The binder covered a patch of strands and flanking loops on its target, a peptidase inhibitor family I36 protein from Pseudonocardiaceae. The strands offered valines among charged side chains, and the loops were rich in proline, glycine and serine.

Target sequence: MAATATAVAAVALAWAPANAASAGGTTCLLLAGGGARCTADNAEAERIAAANTHVVTVWENPGYTGVGIQYFKPGGGCTAESDFSPADYGFDIPLLNGARWVSSVRKVDTGHCNWVLVGPSGGRSTEVEGDWPRLSELGDGWDNRAVRILVD

The starting design, a 93-residue helical minibinder: SRYLRELLRQPRSEGQREWYRSEAEFFERVFNQNLEALKSMKGTLSDAQRERLIEDAVEAFEMYRVFLSLANGDPRLVSEEELEAMRRELEAI

Modelled complex:
Amino acid sequence: MAATATAVAAVALAWAPANAASAGGTTCLLLAGGGARCTADNAEAERIAAANTHVVTVWENPGYTGVGIQYFKPGGGCTAESDFSPADYGFDIPLLNGARWVSSVRKVDTGHCNWVLVGPSGGRSTEVEGDWPRLSELGDGWDNRAVRILVD
Amino acid sequence: SRYLRELLRQPRSEGQREWYRSEAEFFERVFNQNLEALKSMKGTLSDAQRERLIEDAVEAFEMYRVFLSLANGDPRLVSEEELEAMRRELEAI
């Protein structure tokens, strides 16, 4: 049963911050100039996925559940070299109901994409090479904190 | 903070100014996200949510100002008086 796919009604279509509206149904594409365009429309998401690279998904709850955002970028995957100064790609994470919310991250296996979280004060998590199911256990605690995810 | 002081101590090049500008723009976006939530969700935020939005916005403001100063070639920290003034402005929303 696709119950998680049917639980969602809200869609944010603004150029500014977008509210994540559905479990696994929100798709964001990195734009030239550093912003992202997000959609919950299935047809638009399919067009994004067909033409771009899925690099990472962030999730509301531990264990990759709840509201999720699938992040895509133009072009191919990451290189074999990982260097977060500067990172190859950076994705803004919008608020959910006025709060920070990301509690797990799932890496999409395209090349050598590792990731780092960034907090409001500019602090960064350690680099992660894979999935992380419970951000409260990452470093000094990253649950409900990230404002950006860097992928390299 | 220690991170910001270390950042201001590093040698600076013209290539780094573009990176500083990009970082300033990012923290400006974070600040604006929080500001918009404070305005648009006035009356529906819990006290704890509101306080967290304000605290995070003040932190983003500090980062924005420092990176902007680096991008402009005039590196400066933000004073405690300026941070408190921003906090008071946000608390007035």
């Amino acid at each position: 049963m696709a119950a998680t796919a049917t639980a969602v009604a809200a869609v944010a279509l603004a150029w500014a911050p977008a509210n994540a509206a559905s479990a696994g149904g929100t798709t964001c594409l990195l734009l030239a100039g550093g912003g992202a365009r997000c959609t919950a429309d299935n047809a638009e998401a399919e067009r994004i996925a067909a033409a771009n690279t899925h690099v990472v998904t962030v999730w509301e709850n531990p264990g990759y559940t709840g509201v999720g955002i699938q992040y895509f970028k133009p072009g191919g995957g990451c290189t074999a070299e990982s260097d977060f100064s500067p990172a190859d790609y950076g994705f803004d994470i919008p608020l959910l109901n006025g709060a920070r919310w990301v509690s797990s991250v799932r890496k999409v296996d395209t090349g050598h994409c590792n990731w780092v979280l960034v907090g409001p004060s500019g602090g960064r998590s350690t680099e992660v090479e894979g999935d992380w199911p419970r951000l409260s256990e990452l470093g000094d605690g990253w649950d409900n904190r990230a404002v950006r995810i860097l992928v390299d | 903070s220690r991170y910001l002081r270390e950042l201001l101590r590093q040698p600076r090049s013209e290539g780094q100014r573009e990176w500083y500008r990009s970082e300033a723009e990012f923290f400006e976006r974070v600040f604006n996200q929080n500001l918009e939530a404070l305005k648009s969700m006035k009356g529906t935020l819990s006290d704890a949510q509101r306080e967290r939005l304000i605290e995070d916005a003040v932190e983003a403001f500090e980062m924005y100002r420092v990176f902007l100063s680096l991008a402009n070639g005039d590196p400066r920290l933000v004073s405690e008086e300026e941070l408190e003034a921003m906090r008071r402005e946000l608390e007035a929303i």

All structures and binding effects here were predicted by computation, and none was measured.

The binder's second helix lay across the target's Asp92, Arg100, Val147 and Arg148, while its third helix met the target's Leu95, Pro120 and Ser121. Each round mutated the running best, initially the starting design.

## Round 1: Asn34

Leucine in place of Asn34, on the second helix, was predicted to be strongly deleterious. A hydrogen bond to the target's Arg100 gave way to packing against its Leu95, and the binder's Val30 and Leu53 lost their contacts. A new contact from the binder's Phe27 to the target's Ser121 apparently could not compensate.

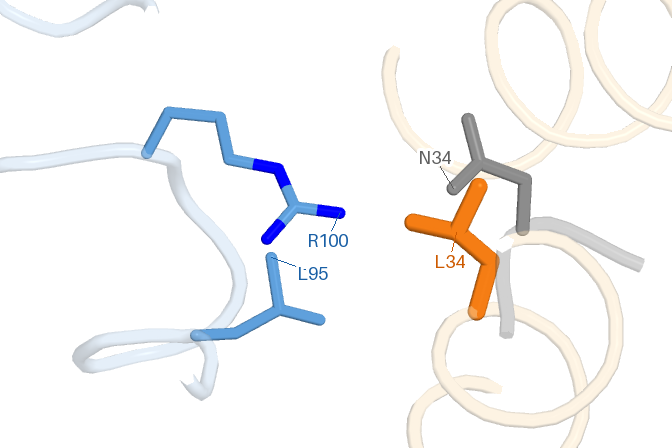
Leucine (orange) in place of Asn34 (gray), with the target's Leu95 and Arg100 in blue. Only one of the repeated predictions is pictured each time, with dashes for its possible hydrogen bonds; the text follows the consensus of the predictions, so the two can differ.

## Round 2: Glu59

With phenylalanine in place of Glu59, on the third helix, the design was far inferior by the score. The ring still met the target's Ser121, but the binder shifted, perhaps to accommodate it, losing contacts that included Glu23's salt bridge to the target's Arg148.

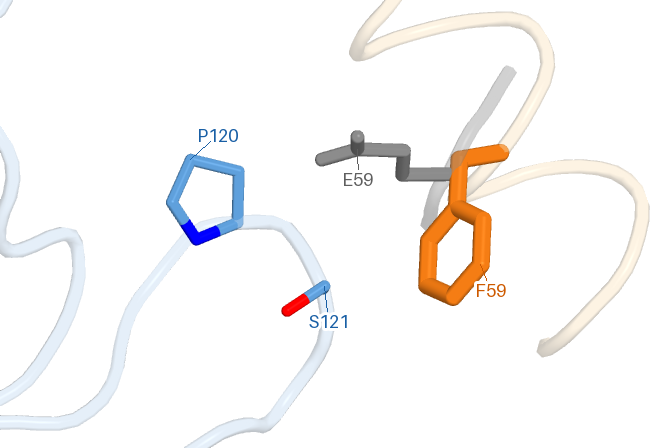
Phenylalanine in place of Glu59, with the target's Pro120 and Ser121.

## Round 3: Glu18

Aspartate in place of Glu18 was predicted to be neutral and was not kept. Neither acid made a lasting target contact from this second-helix position.

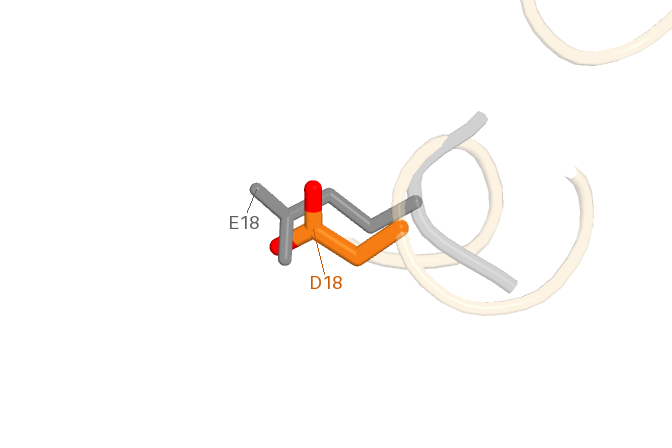
Aspartate in place of Glu18, with no target residue near enough to draw.

## Round 4: Arg52

Proline in place of Arg52 was predicted to be harmless, though prolines often strain helices. Neither residue engaged the target steadily from the third helix. The binder's Met41 lost touch with the target's Gly98, and the running best stayed unchanged.

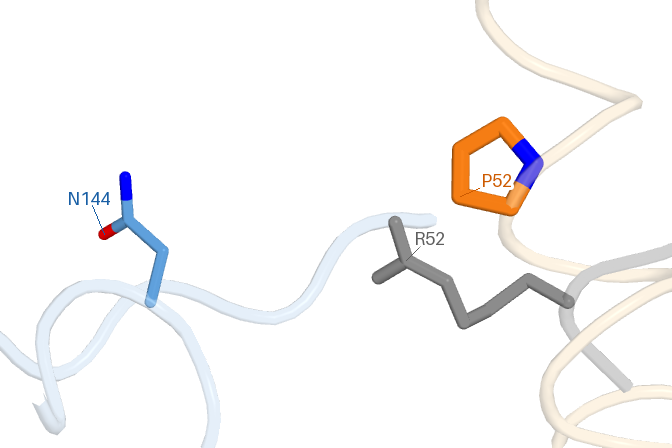
Proline in place of Arg52, with the target's Asn144.

## Round 5: Glu23 and Phe26

Aspartate in place of Glu23 and tryptophan in place of Phe26 were together predicted to be very harmful. The glutamate had paired with the target's Arg148, and the phenylalanine had rested on its Asp92, Val147 and Arg148. The variant could not be placed reliably; a shorter acid, a larger ring or both may have spoiled the fit.

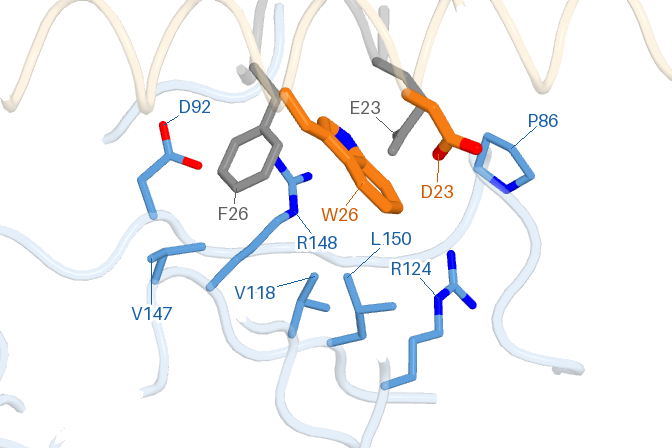
Aspartate in place of Glu23 and tryptophan in place of Phe26, with target residues including Asp92, Val147 and Arg148.

## Round 6: Ala60

Tryptophan in place of Ala60 was far inferior by the score. The third-helix alanine had only grazed the target's Pro120, and no dependable binding arrangement emerged with tryptophan. There was probably too little room for an indole against that loop.

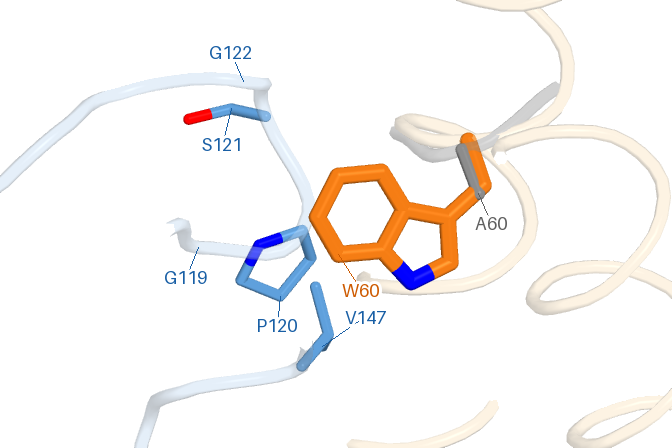
Tryptophan in place of Ala60, overlaid on the earlier pose, with the target's Gly119 to Gly122 and Val147.

## Round 7: Ala37

Serine in place of Ala37, on the second helix, was predicted to be deleterious. Both residues just brushed the target's Leu95 and Gly98, so the contacts did not explain the loss.

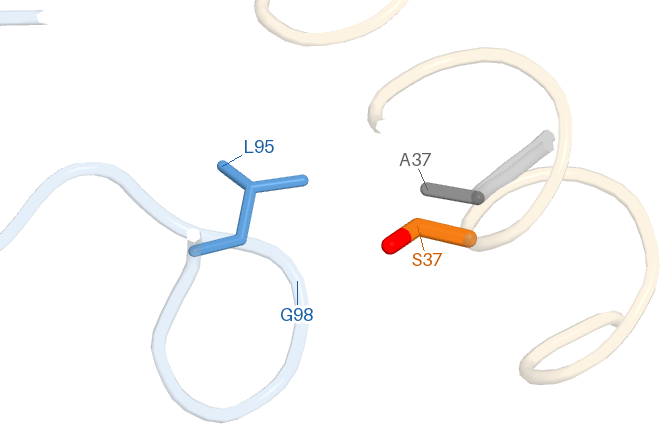
Serine in place of Ala37, with the target's Leu95 and Gly98.

## Round 8: Trp19 and Glu23

Combining histidine in place of Trp19 with arginine in place of Glu23 was predicted to be strongly deleterious. The tryptophan had only skimmed the target's Pro86 and Arg124, whereas the glutamate had bridged to its Arg148. The variant's placement was uncertain. Repulsion between arginines was a plausible cause, though neither mutation was tested alone.

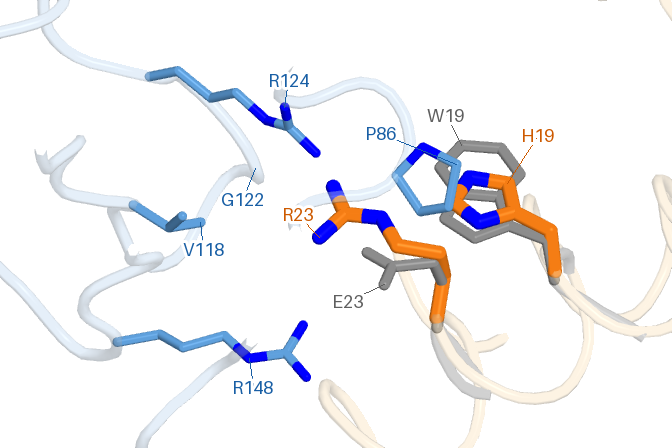
Histidine in place of Trp19 and arginine in place of Glu23, overlaid on the earlier pose, with the target's Pro86, Arg124 and Arg148.

## Round 9: Arg29

By the score, tyrosine in place of Arg29 was far inferior. This second-helix arginine had formed a salt bridge with the target's Asp92, despite lying near its like-charged Arg148. Tyrosine merely leaned on the aspartate, the binder moved, and its Leu53 left the target's Leu95. The charge pair seemed to outweigh the nearby repulsion.

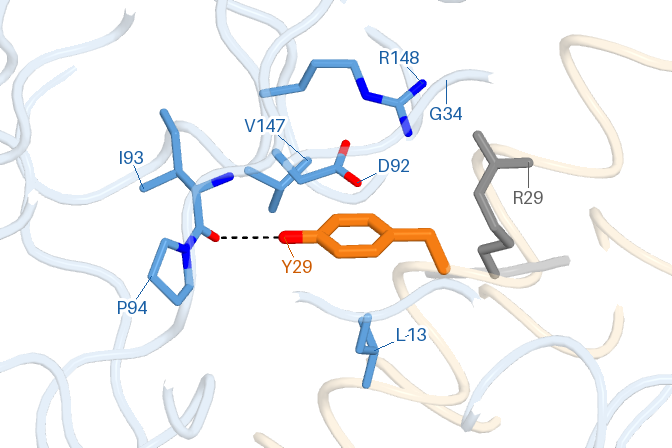
Tyrosine in place of Arg29, with target residues including Asp92 and Arg148.

## Round 10: Gln33 and Leu53

Aspartate in place of Gln33, with valine in place of Leu53, was predicted to be very harmful. The glutamine had hydrogen-bonded to the target's Arg100, and the leucine had touched its Leu95. Either shorter side chain might have fallen out of reach, but there was no trustworthy complex to show it.

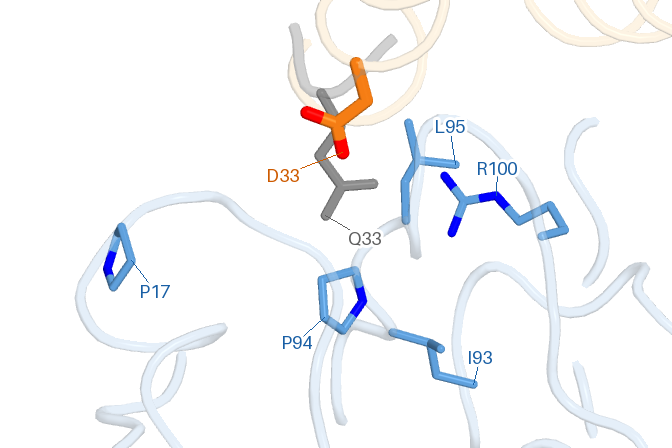
Aspartate in place of Gln33, with the target's Pro94, Leu95 and Arg100.

## Round 11: Arg29 and Ala60

A design with tyrosine in place of Arg29 and proline in place of Ala60 was far inferior by the score. Proline settled against the target's Pro120, but the salt bridge to its Asp92 and the contact with its Leu95 again disappeared as the binder shifted. The tyrosine alone had done as much.

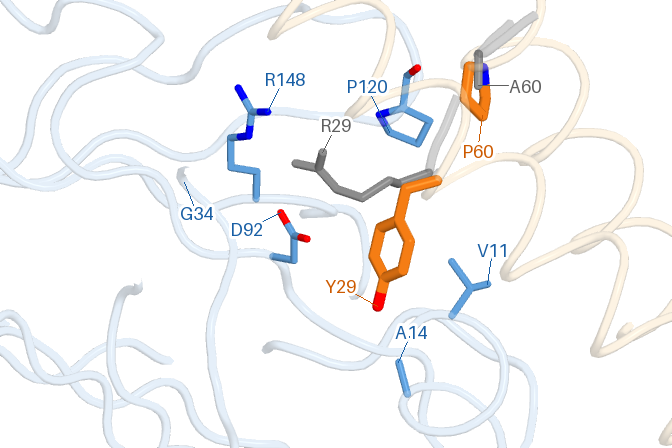
Tyrosine in place of Arg29 and proline in place of Ala60, with the target's Asp92, Pro120 and Arg148.

## Round 12: Phe27 and Gln33

Isoleucine in place of Phe27 plus tyrosine in place of Gln33 was predicted to be severely deleterious. The pair removed a flat ring from the target's Gly122 and an amide from its Arg100, and left no convincing pose. Either change in shape could have been responsible.

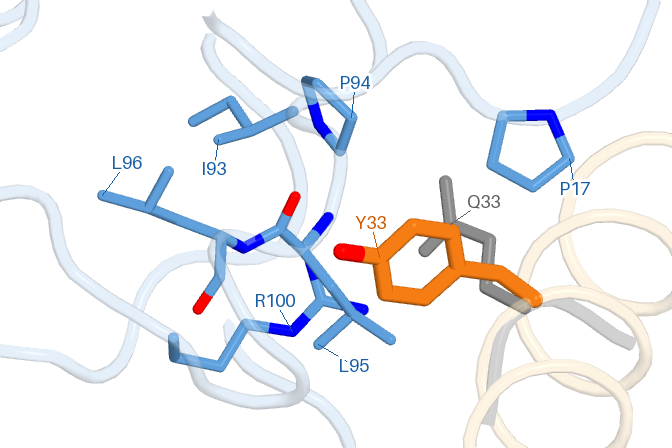
Tyrosine in place of Gln33, overlaid on the earlier pose, with the target's Pro94, Leu95 and Arg100.

## Round 13: Gln33 and Asp74

Glutamate in place of both Gln33 and Asp74 was predicted to be beneficial, and this became the running best. Where glutamine had offered the target's Arg100 a hydrogen bond, Glu33 made a salt bridge. It also packed against the target's Pro94 and Leu95 and hydrogen-bonded to the latter's backbone. Position 74, in a binder loop, had no steady contact before or after, so Glu33 was the likelier contributor, although it was not isolated.

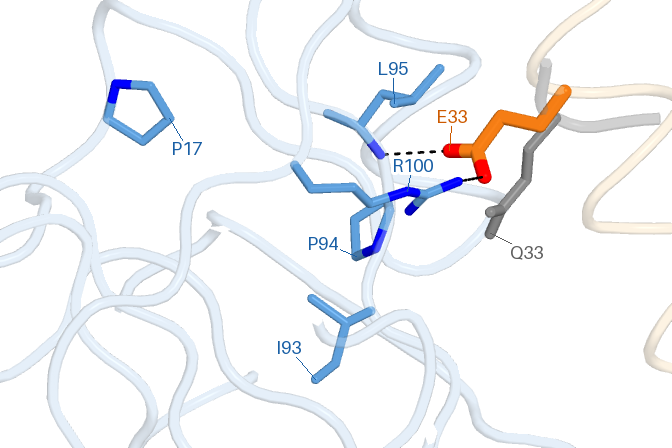
Glutamate in place of Gln33, with the target's Pro94, Leu95 and Arg100.

## Round 14: Arg29 and Glu33

Against the new running best, tyrosine in place of Arg29 with aspartate in place of Glu33 was far inferior by the score. This altered the salt-bridge partners of both Asp92 and Arg100 on the target, and the binder could no longer be positioned with confidence. Since tyrosine had fared badly alone, the aspartate's share remained unclear.

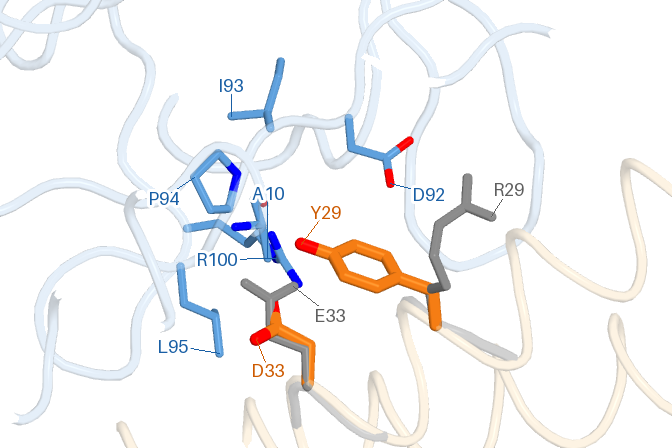
Tyrosine in place of Arg29 and aspartate in place of Glu33, overlaid on the earlier pose, with the target's Asp92, Leu95 and Arg100.

## Round 15: Met63

Valine in place of Met63 was predicted to be helpful and was carried forward. Both side chains lay against the target's Ser121, but now the binder's Ala60 made a backbone-to-backbone hydrogen bond with the target's Pro120, and the binder's Tyr3 reached the target's Gly122. The compact valine may have let the third helix sit closer to this loop.

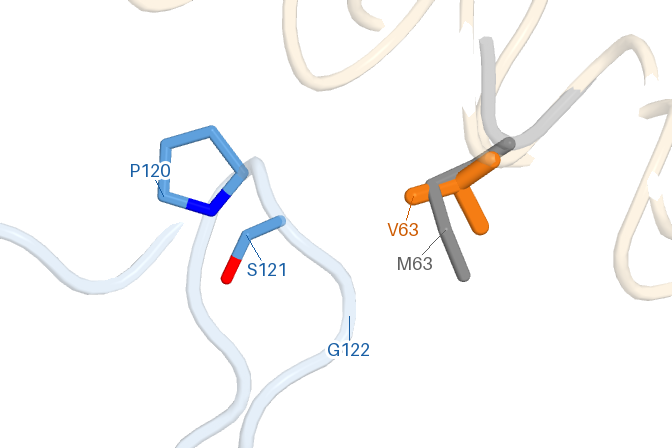
Valine in place of Met63, with the target's Pro120, Ser121 and Gly122.

## Round 16: Leu53

Aspartate in place of Leu53 was predicted to be neutral, leaving the running best unchanged. Packing against the target's Leu95 gave way to glancing contact with its Gly98 and Ala99. The binder's Leu45 newly met that glycine, possibly offsetting the loss.

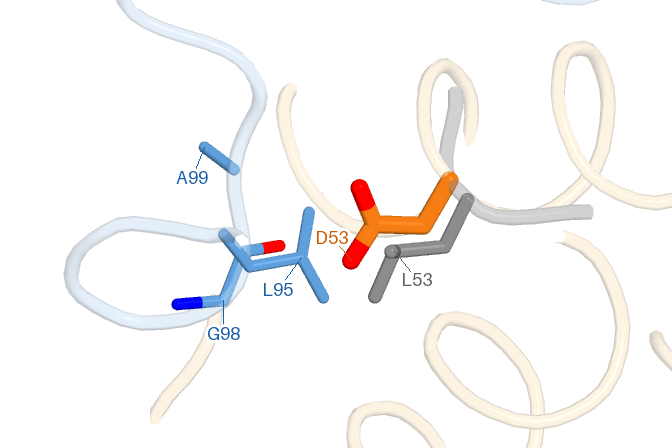
Aspartate in place of Leu53, with the target's Leu95, Gly98 and Ala99.

## Round 17: Glu59

Methionine in place of Glu59 was about level by the score and was not adopted. Both packed against the target's Pro120 and Ser121. Taken with the earlier phenylalanine, this suggested that a flexible, unbranched shape mattered more here than charge.

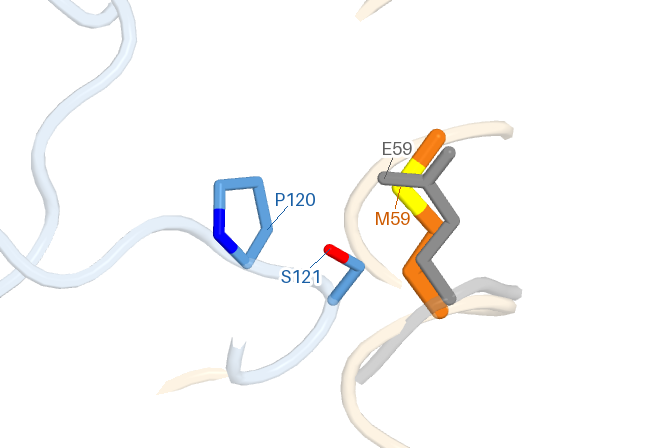
Methionine in place of Glu59, with the target's Pro120 and Ser121.

## Round 18: Trp19 and Ala37

Together, methionine in place of Trp19 and threonine in place of Ala37 were predicted to be harmless, but were not retained. Methionine gave up the ring's contact with the target's Pro86, while threonine packed against its Leu95, perhaps through the methyl group that serine lacked. The effects may have been small or may have cancelled.

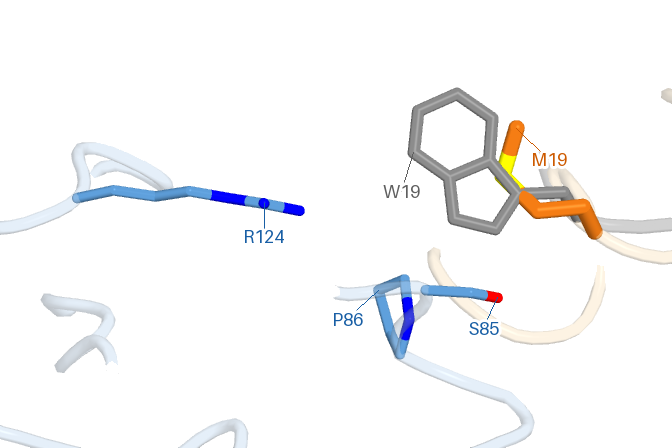
Methionine in place of Trp19, with the target's Ser85, Pro86 and Arg124.

## The final design and the target's preferences

The overall best came from round 15, with glutamate in place of Gln33 and Asp74 and valine in place of Met63. It was far superior to the start by the score, and its interface was confidently predicted.

Final sequence: SRYLRELLRQPRSEGQREWYRSEAEFFERVFNENLEALKSMKGTLSDAQRERLIEDAVEAFEVYRVFLSLANGEPRLVSEEELEAMRRELEAI

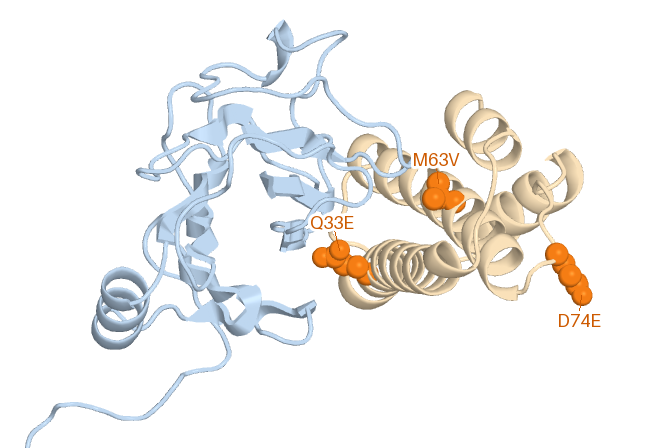
The final complex, with the target pale blue, the binder pale orange and side chains differing from the start as orange spheres.

The predictions favored a second helix that matched the target's charges: binder Glu23, Arg29 and Glu33 opposite target Arg148, Asp92 and Arg100, respectively, with binder Asn34 also hydrogen-bonding to Arg100. Among them, the binder's Phe26, Phe27 and Val30 supplied hydrophobic packing, though the two rings, like positions 23 and 33, were only mutated alongside another residue.

Against the target's Pro120 to Gly122 loop, the predictions favored modest side chains on the binder: a flexible one at 59, a small one at 60 and valine at 63. Binder positions 18, 52 and 53 tolerated the substitutions tried. The changes to avoid, on these predictions, were aromatic rings at 29, 59 or 60, leucine at 34 and serine at 37.